Designing a minibinder against yeast YIL168W

The target is YIL168W, a putative truncated L-serine dehydratase from Saccharomyces cerevisiae. Its site combines a strand edge with neighbouring helices and loops. The starting design, a 63-residue minibinder, pairs its third strand with that edge and rests its helix alongside.

Target sequence: MEMTYYEKTPLIRQFLNNGKTNSWFYVKHEMLQPGGSFKSRGIGHLIRKSNEEALSEGSGKLAVFSSSGGNAGLAAATACRSMALNCSVVVPKTTKPRMVKKIQSAGAKVIIHGDHWGEADEYLRHE

Starting binder sequence: DERELEATLFFPDEGGRIARATVRVRARRVDGRRRLELSFYASSERAEEYADPLAEIAARLFN

The predicted pose of the binder on its target:
């Protein structure tokens, strides 16, 4: 199994645009193994650290938005609930009703937009 | 103060087709409040299993 990873951030993106192309990393196999069902450590850690930064700078609680109509969106909603954070999940019309109900039951607001993932994600980026 | 990171994994799925999983993280300030945007795309059910490992990598790189 070959895996390709690349990174784009505001600070790294400016450097890469000015002096080199996007960089590719080969990530250690054990880090990119499938996480198994319902593992949410990465998503939860990301949200927790981001909320700690928001609170430490006095910005108030973090607001979280997600564009996944699958387990990733559910994990984001679940993590936000455990931290008392507002979570909105934007999903396309094709998202299974059962998954929409799961995300809502986890406490997130579900916004249905677009016919496919790309349109839902575009809505999130511009809203 | 805006940060954005995108990570995409390409791998051969069952049947030899190329599958992909993408995580994009964007942190920005809207009306004085911090906003975190998490975009996850998976081309298949198997690809979705990589969402959490990719998010772990993103969390490390945001520091």
């Amino acid at each position: 199994m070959e895996m390709t990873y690349y990174e784009k951030t505001p600070l790294i993106r400016q450097f890469l645009n000015n002096g080199k192309t996007n960089s590719w990393f080969y990530v250690k196999h054990e880090m990119l193994q499938p996480g198994g069902s319902f593992k949410s450590r990465g998503i939860g850690h990301l949200i927790r650290k981001s909320n700690e930064e928001a609170l430490s700078e006095g910005s108030g609680k973090l607001a979280v938005f997600s564009s996944s109509g699958g387990n990733a969106g559910l994990a984001a909603a679940t993590a936000c609930r455990s931290m008392a954070l507002n979570c909105s999940v934007v999903v396309p019309k094709t998202t299974k009703p059962r998954m929409v109900k799961k995300i809502q039951s986890a406490g997130a607001k579900v916004i249905i937009h677009g016919d496919h993932w790309g349109e839902a994600d575009e809505y999130l980026r511009h809203e | 103060d805006e940060r954005e990171l995108e990570a995409t994994l390409f791998f051969p799925d069952e049947g030899g087709r190329i599958a992909r999983a993408t995580v994009r993280v964007r942190a920005r300030r809207v009306d004085g409040r911090r906003r975190l945007e998490l975009s996850f795309y998976a081309s298949s059910e198997r690809a979705e299993e990589y969402a959490d490992p990719l998010a772990e990598i993103a969390a490390r790189l945001f520091n």

All structures and outcomes here come from computation, not from experiment. Each candidate is made from and compared with the template, the best design so far. Mutations always refer to the binder.

Are R24->I, R33->Q and R60->I tolerated together without loss of affinity?

Result: No, predicted affinity falls. In the binder's second strand, I24 gives up a salt bridge to target D121, and in its helix I60 leaves target M31. Q33 keeps the hydrogen bond to the backbone of target K61. Either loss could matter, but the pose also shifts.

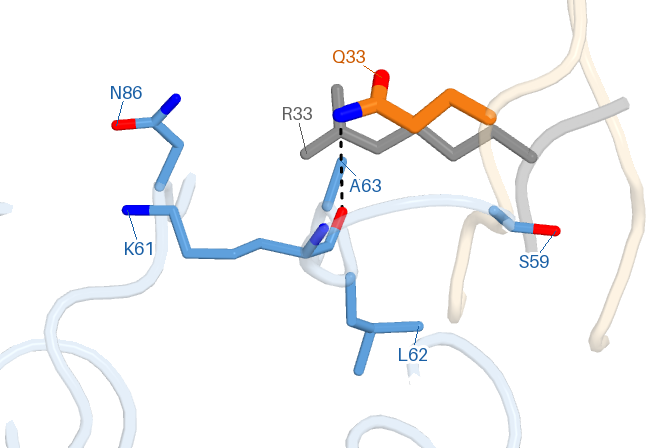
R33->Q, with the old side chain in gray, the new in orange, and target residues including S59, K61 and L62 in blue. Only one of the repeated predictions is pictured each time, with dashes for its possible hydrogen bonds; the text follows the consensus of the predictions, so the two can differ.

Would you keep or drop the candidate with L38->I, Y41->P and E56->S?

Result: Drop it; modelled binding suffers. On the third strand, I38 preserves the backbone pairing but stops packing against target S66, while P41 still meets target W117. Helix position 56 remains peripheral. Proline generally suits strands poorly, though its effect is not isolated here.

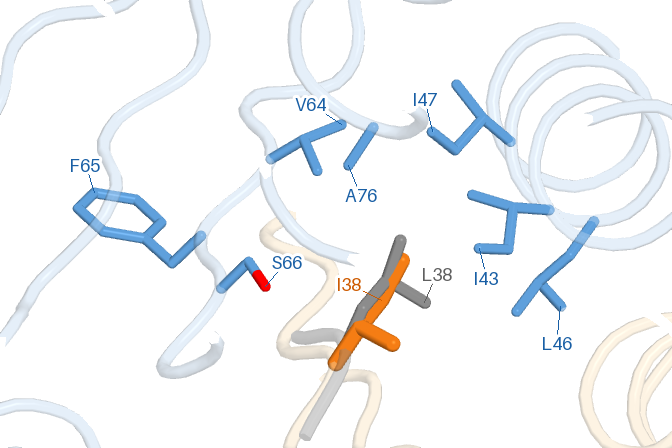
L38->I among target L46, I47, F65 and S66.

In your opinion, does E49->R push affinity up or down?

Result: Neither direction, the prediction suggests. This helix position goes from grazing target P34 and G35 to packing and backbone bonding with G35. Lost contacts with target I43 and L46 may offset that gain.

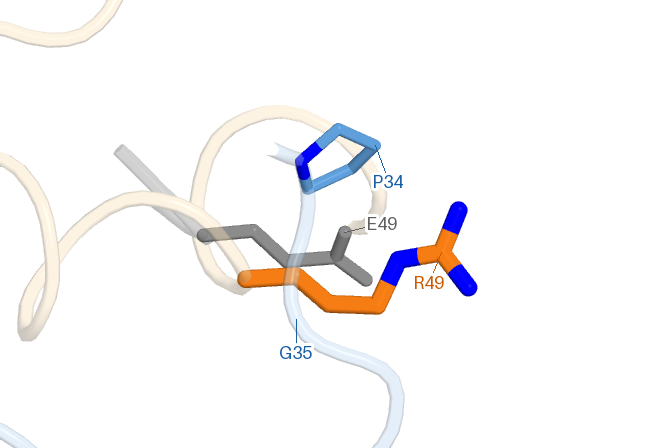
E49->R beside target P34 and G35.

Is the candidate with E37->D, P53->Y and E56->D predicted to bind more strongly?

Result: Yes, slightly, and it becomes the template. Where proline made little contact, Y53 lies against target M31 and F38 and hydrogen-bonds to the backbone of target Q33. D56 bonds to the backbone of target G42, and D37 retains contact with target L124. Removing proline may also steady the helix, but no single mutation can take the credit.

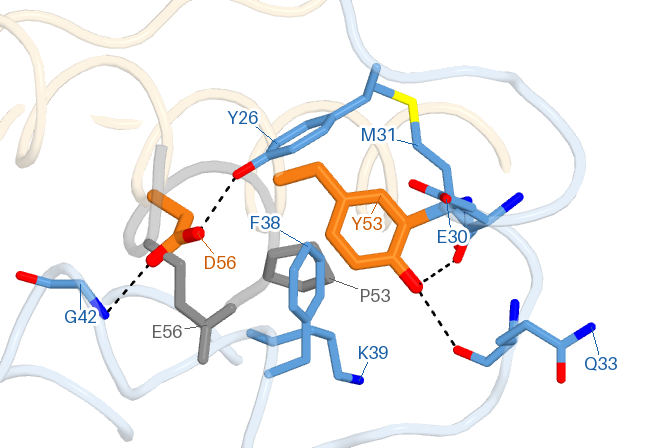
P53->Y and E56->D with target M31, Q33, F38 and G42.

Is binding worse or better with Y53->M?

Result: Neither; predicted binding is about the same. Methionine loses the hydrogen bond and the contact with target F38 but settles against target M31, L32 and Q33. The tyrosine ring seems dispensable.

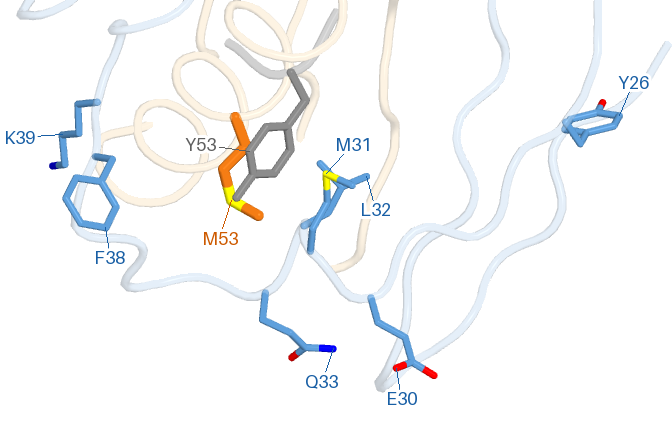
Y53->M near target M31, L32, Q33 and F38.

Does V25->F cost us anything in binding?

Result: No, computed binding holds. Both side chains reach from the second strand to target L46, and the larger one finds no additional partner. The template keeps valine.

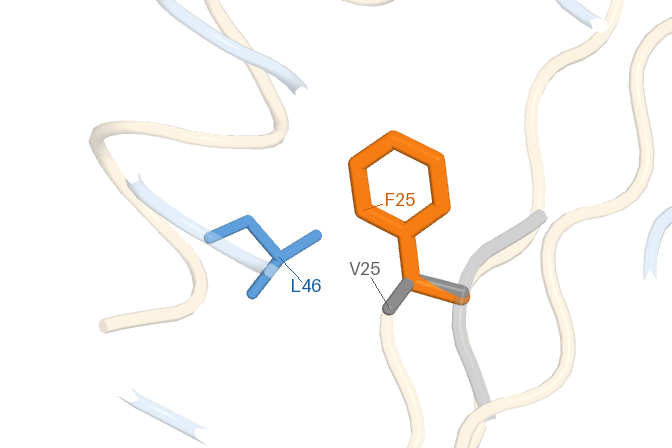
V25->F next to target L46.

Is F10->E tolerated without loss of affinity?

Result: Yes, with predicted affinity essentially unchanged. This first-strand residue trades contacts with target T4, Y5 and Y6 for a backbone bond to target L11. The strand appears able to lie in several comparable positions.

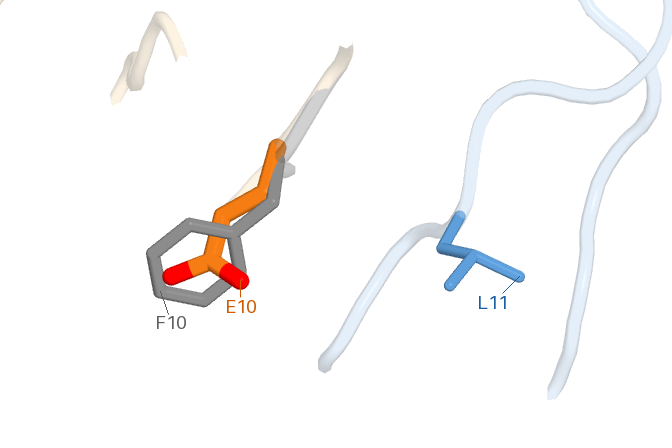
F10->E near target L11, with the old binder overlaid on the new pose.

Would you keep or drop the candidate with L9->W, R33->Q and L36->Y?

Result: Either way; modelled binding hardly moves, so the template stays. W9 leaves target Y5 for a broader patch including P10 and L32, while Q33 loses the bond to target K61. Y36 hydrogen-bonds to target E53 but gives up packing with target L46 and I47 and pairing with F65. Gains and losses may cancel.

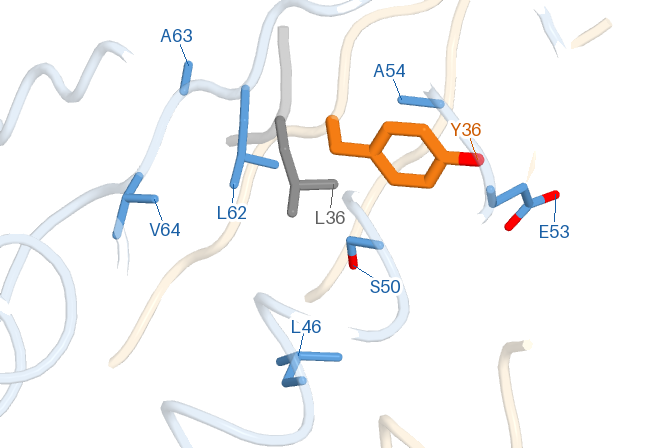
L36->Y among target S50, E53, A54 and L62.

Do you expect E49->T to move affinity up or down?

Result: Neither, according to the prediction. Glutamate has no stable partner in this template, and threonine only brushes target M31 and G36, so little seems to be at stake.

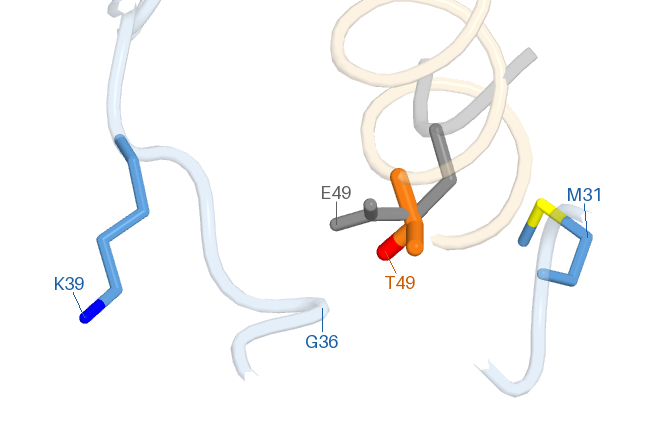
E49->T near target M31, G36 and K39.

Is the candidate with R35->L, Y41->F and I57->L predicted to bind more strongly?

Result: No, it is predicted to bind far more weakly. On the third strand, L35 still touches target F65 but cannot make arginine's hydrogen bonds to the backbone of target L124 and E127. F41 stays on target W117, and helix residue L57 picks up target L11 and I12. Losing the arginine is a plausible cause, although it is not isolated, and the shifted pose also breaks binder R34's salt bridge to target E53.

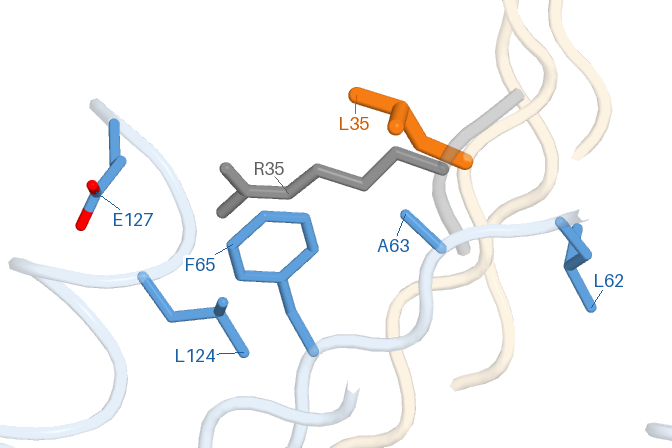
R35->L with target F65, L124 and E127.

Is binding worse or better with F10->E, D37->E and D56->E together?

Result: Worse, as modelled. E10 swaps packing on target T4 and Y6 for a salt bridge to target R13, and E37 remains against target L124. E56 exchanges the bond to target G42 for one to target H45. These contacts do not readily explain the decline.

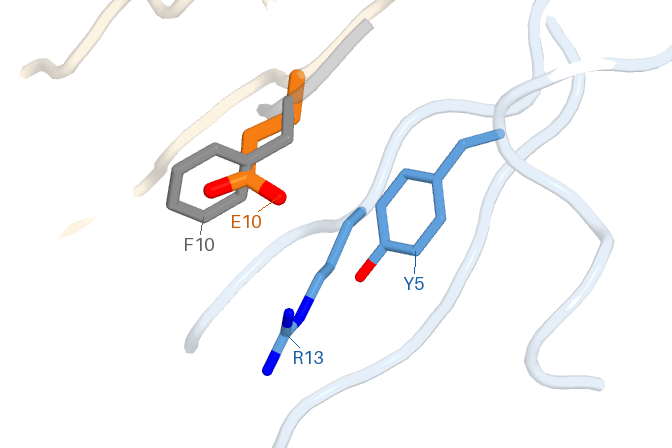
F10->E near target Y5 and R13, with the old binder overlaid on the new pose.

Does Y50->F cost us any binding?

Result: No, expected binding stays level. Without its hydroxyl, this helix ring moves from target K28 to target L32 as the pose changes. The hydroxyl had no hydrogen bond to the target, which may be why it is not missed.

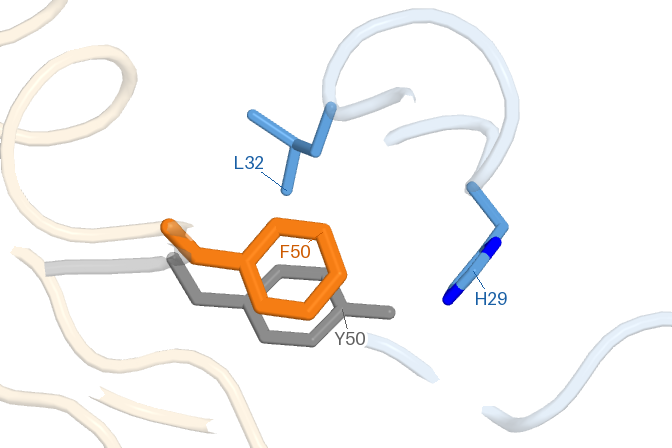
Y50->F near target H29 and L32, with the old binder overlaid on the new pose.

Is D56->E alone tolerated without loss of affinity?

Result: Yes, and predicted affinity even improves, making this the template. The restored glutamate gives up the bond to target G42 and rests against target R41, while binder E48 gains a hydrogen bond to target N71. A longer acidic side chain may better suit the positive arginine, though the pose moves too. The earlier setback involving D56->E therefore probably reflects its companions or the combination.

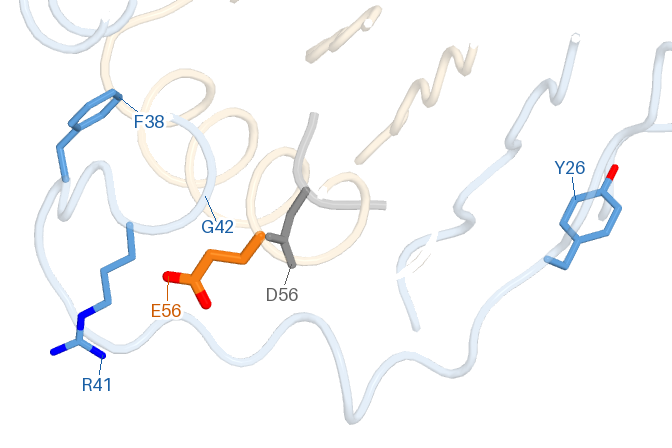
D56->E beside target F38, R41 and G42.

Would you keep or drop the candidate with L5->M, E6->H and Y53->E?

Result: Drop it; computed binding weakens. On the first strand, M5 and H6 make firmer contact with target Q14 and F15. Binder position 53 loses its packing and hydrogen bond with target M31, now touching target L32 and S40. A charge may fit this partly nonpolar patch less well than tyrosine or methionine, but that is not tested alone.

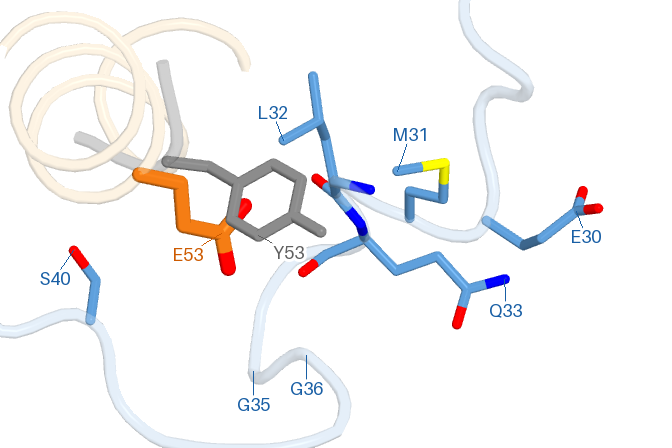
Y53->E near target M31, L32 and S40.

Which way do you think F10->E, S43->E and E56->G together push affinity?

Result: Down, in the prediction. E10 gains a salt bridge and backbone bond with target R13, and loop position 43 still has no lasting contact. G56 has no side chain to lay against target R41 and may loosen the helix, so it is a reasonable suspect.

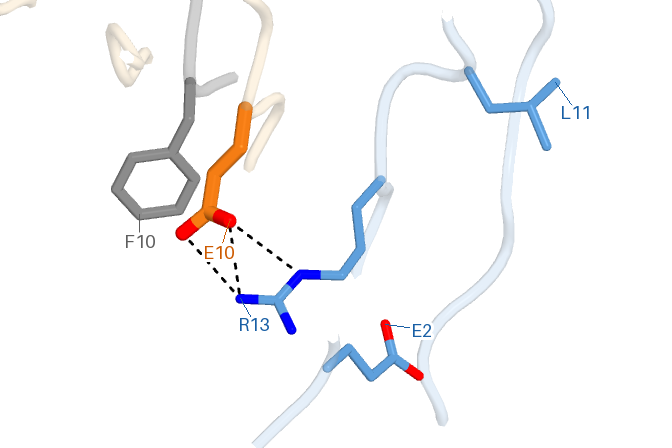
F10->E with target E2, L11 and R13.

Is the D52->F candidate predicted to bind more strongly?

Result: Yes, it is predicted to bind more tightly and becomes the template. Aspartate touched target F38 and K39 and hydrogen-bonded to the backbone of K39 and S40. Phenylalanine spans from the binder helix across target K39, S40, I43, N71, A72 and A75. Covering this partly hydrophobic surface apparently outweighs the lost hydrogen bonds.

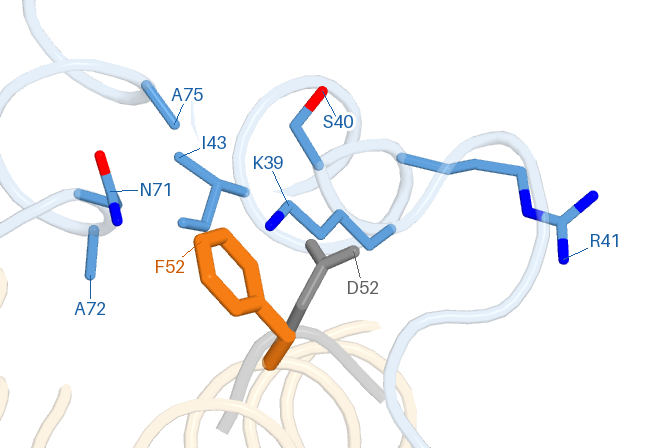
D52->F among target K39, S40, I43, N71, A72 and A75.

Is binding worse or better with L38->I, E49->F and Y53->F?

Result: Predicted binding is worse. I38 keeps leucine's contacts, but F49 forfeits a salt bridge to target K39 and moves from target P34 to M31. Binder position 53, previously just grazing target M31, meets target Y5, F15 and V27 in an altered pose. The lost charge pair or the rearrangement may be responsible.

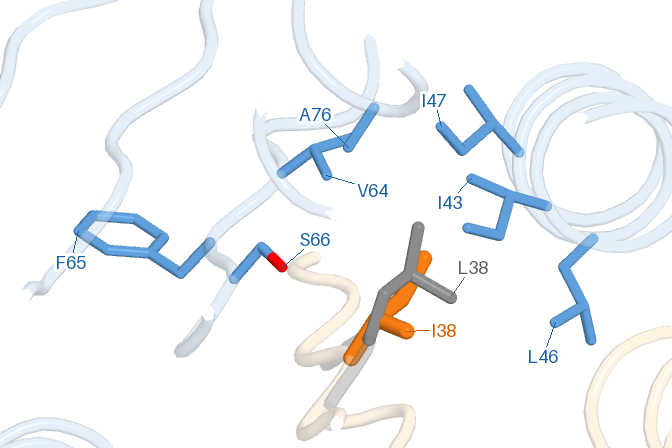
L38->I beside target I47, F65 and S66.

The best design overall is the D52->F candidate: DERELEATLFFPDEGGRIARATVRVRARRVDGRRRLDLSFYASSERAEEYAFYLAEIAARLFN

It differs from the start by E37->D, D52->F and P53->Y, with position 56 back at glutamate. It is predicted to bind far better than the starting design, and its interface is modelled with confidence.

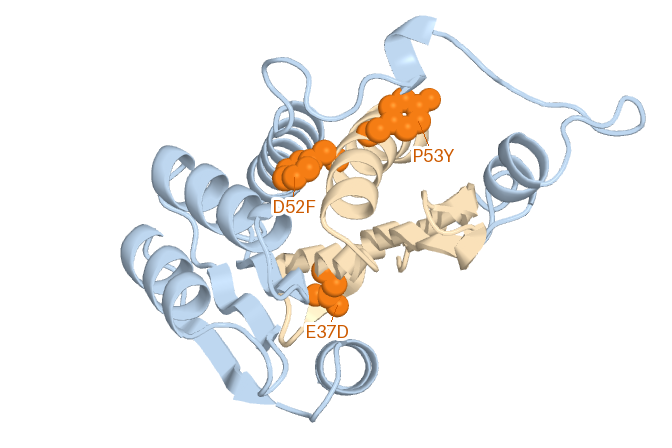
The final complex, with the target in pale blue, the binder in pale orange and side chains that differ from the start as orange spheres.

The predictions favor a binder whose third strand pairs with target A63, F65 and S67, with hydrophobic L36, L38 and F40 covering target L62, I47 and I43. Binder arginines flank this core: R24 pairs with target D121, R34 with target E53 and E57, and R35 with the backbone of target L124 and E127. On the binder helix, the clearest preferences are phenylalanine at 52 and glutamate over aspartate at 56, near target R41. Position 53 accepts tyrosine or methionine.

The predictions give little reward for extra contacts along the binder's mobile first strand. They also caution against replacing binder R24 or R35 with nonpolar residues, and against isoleucine at 38, proline at 41, glutamate at 53, or glycine or serine at 56, although each of these warnings comes from mutations made in combination.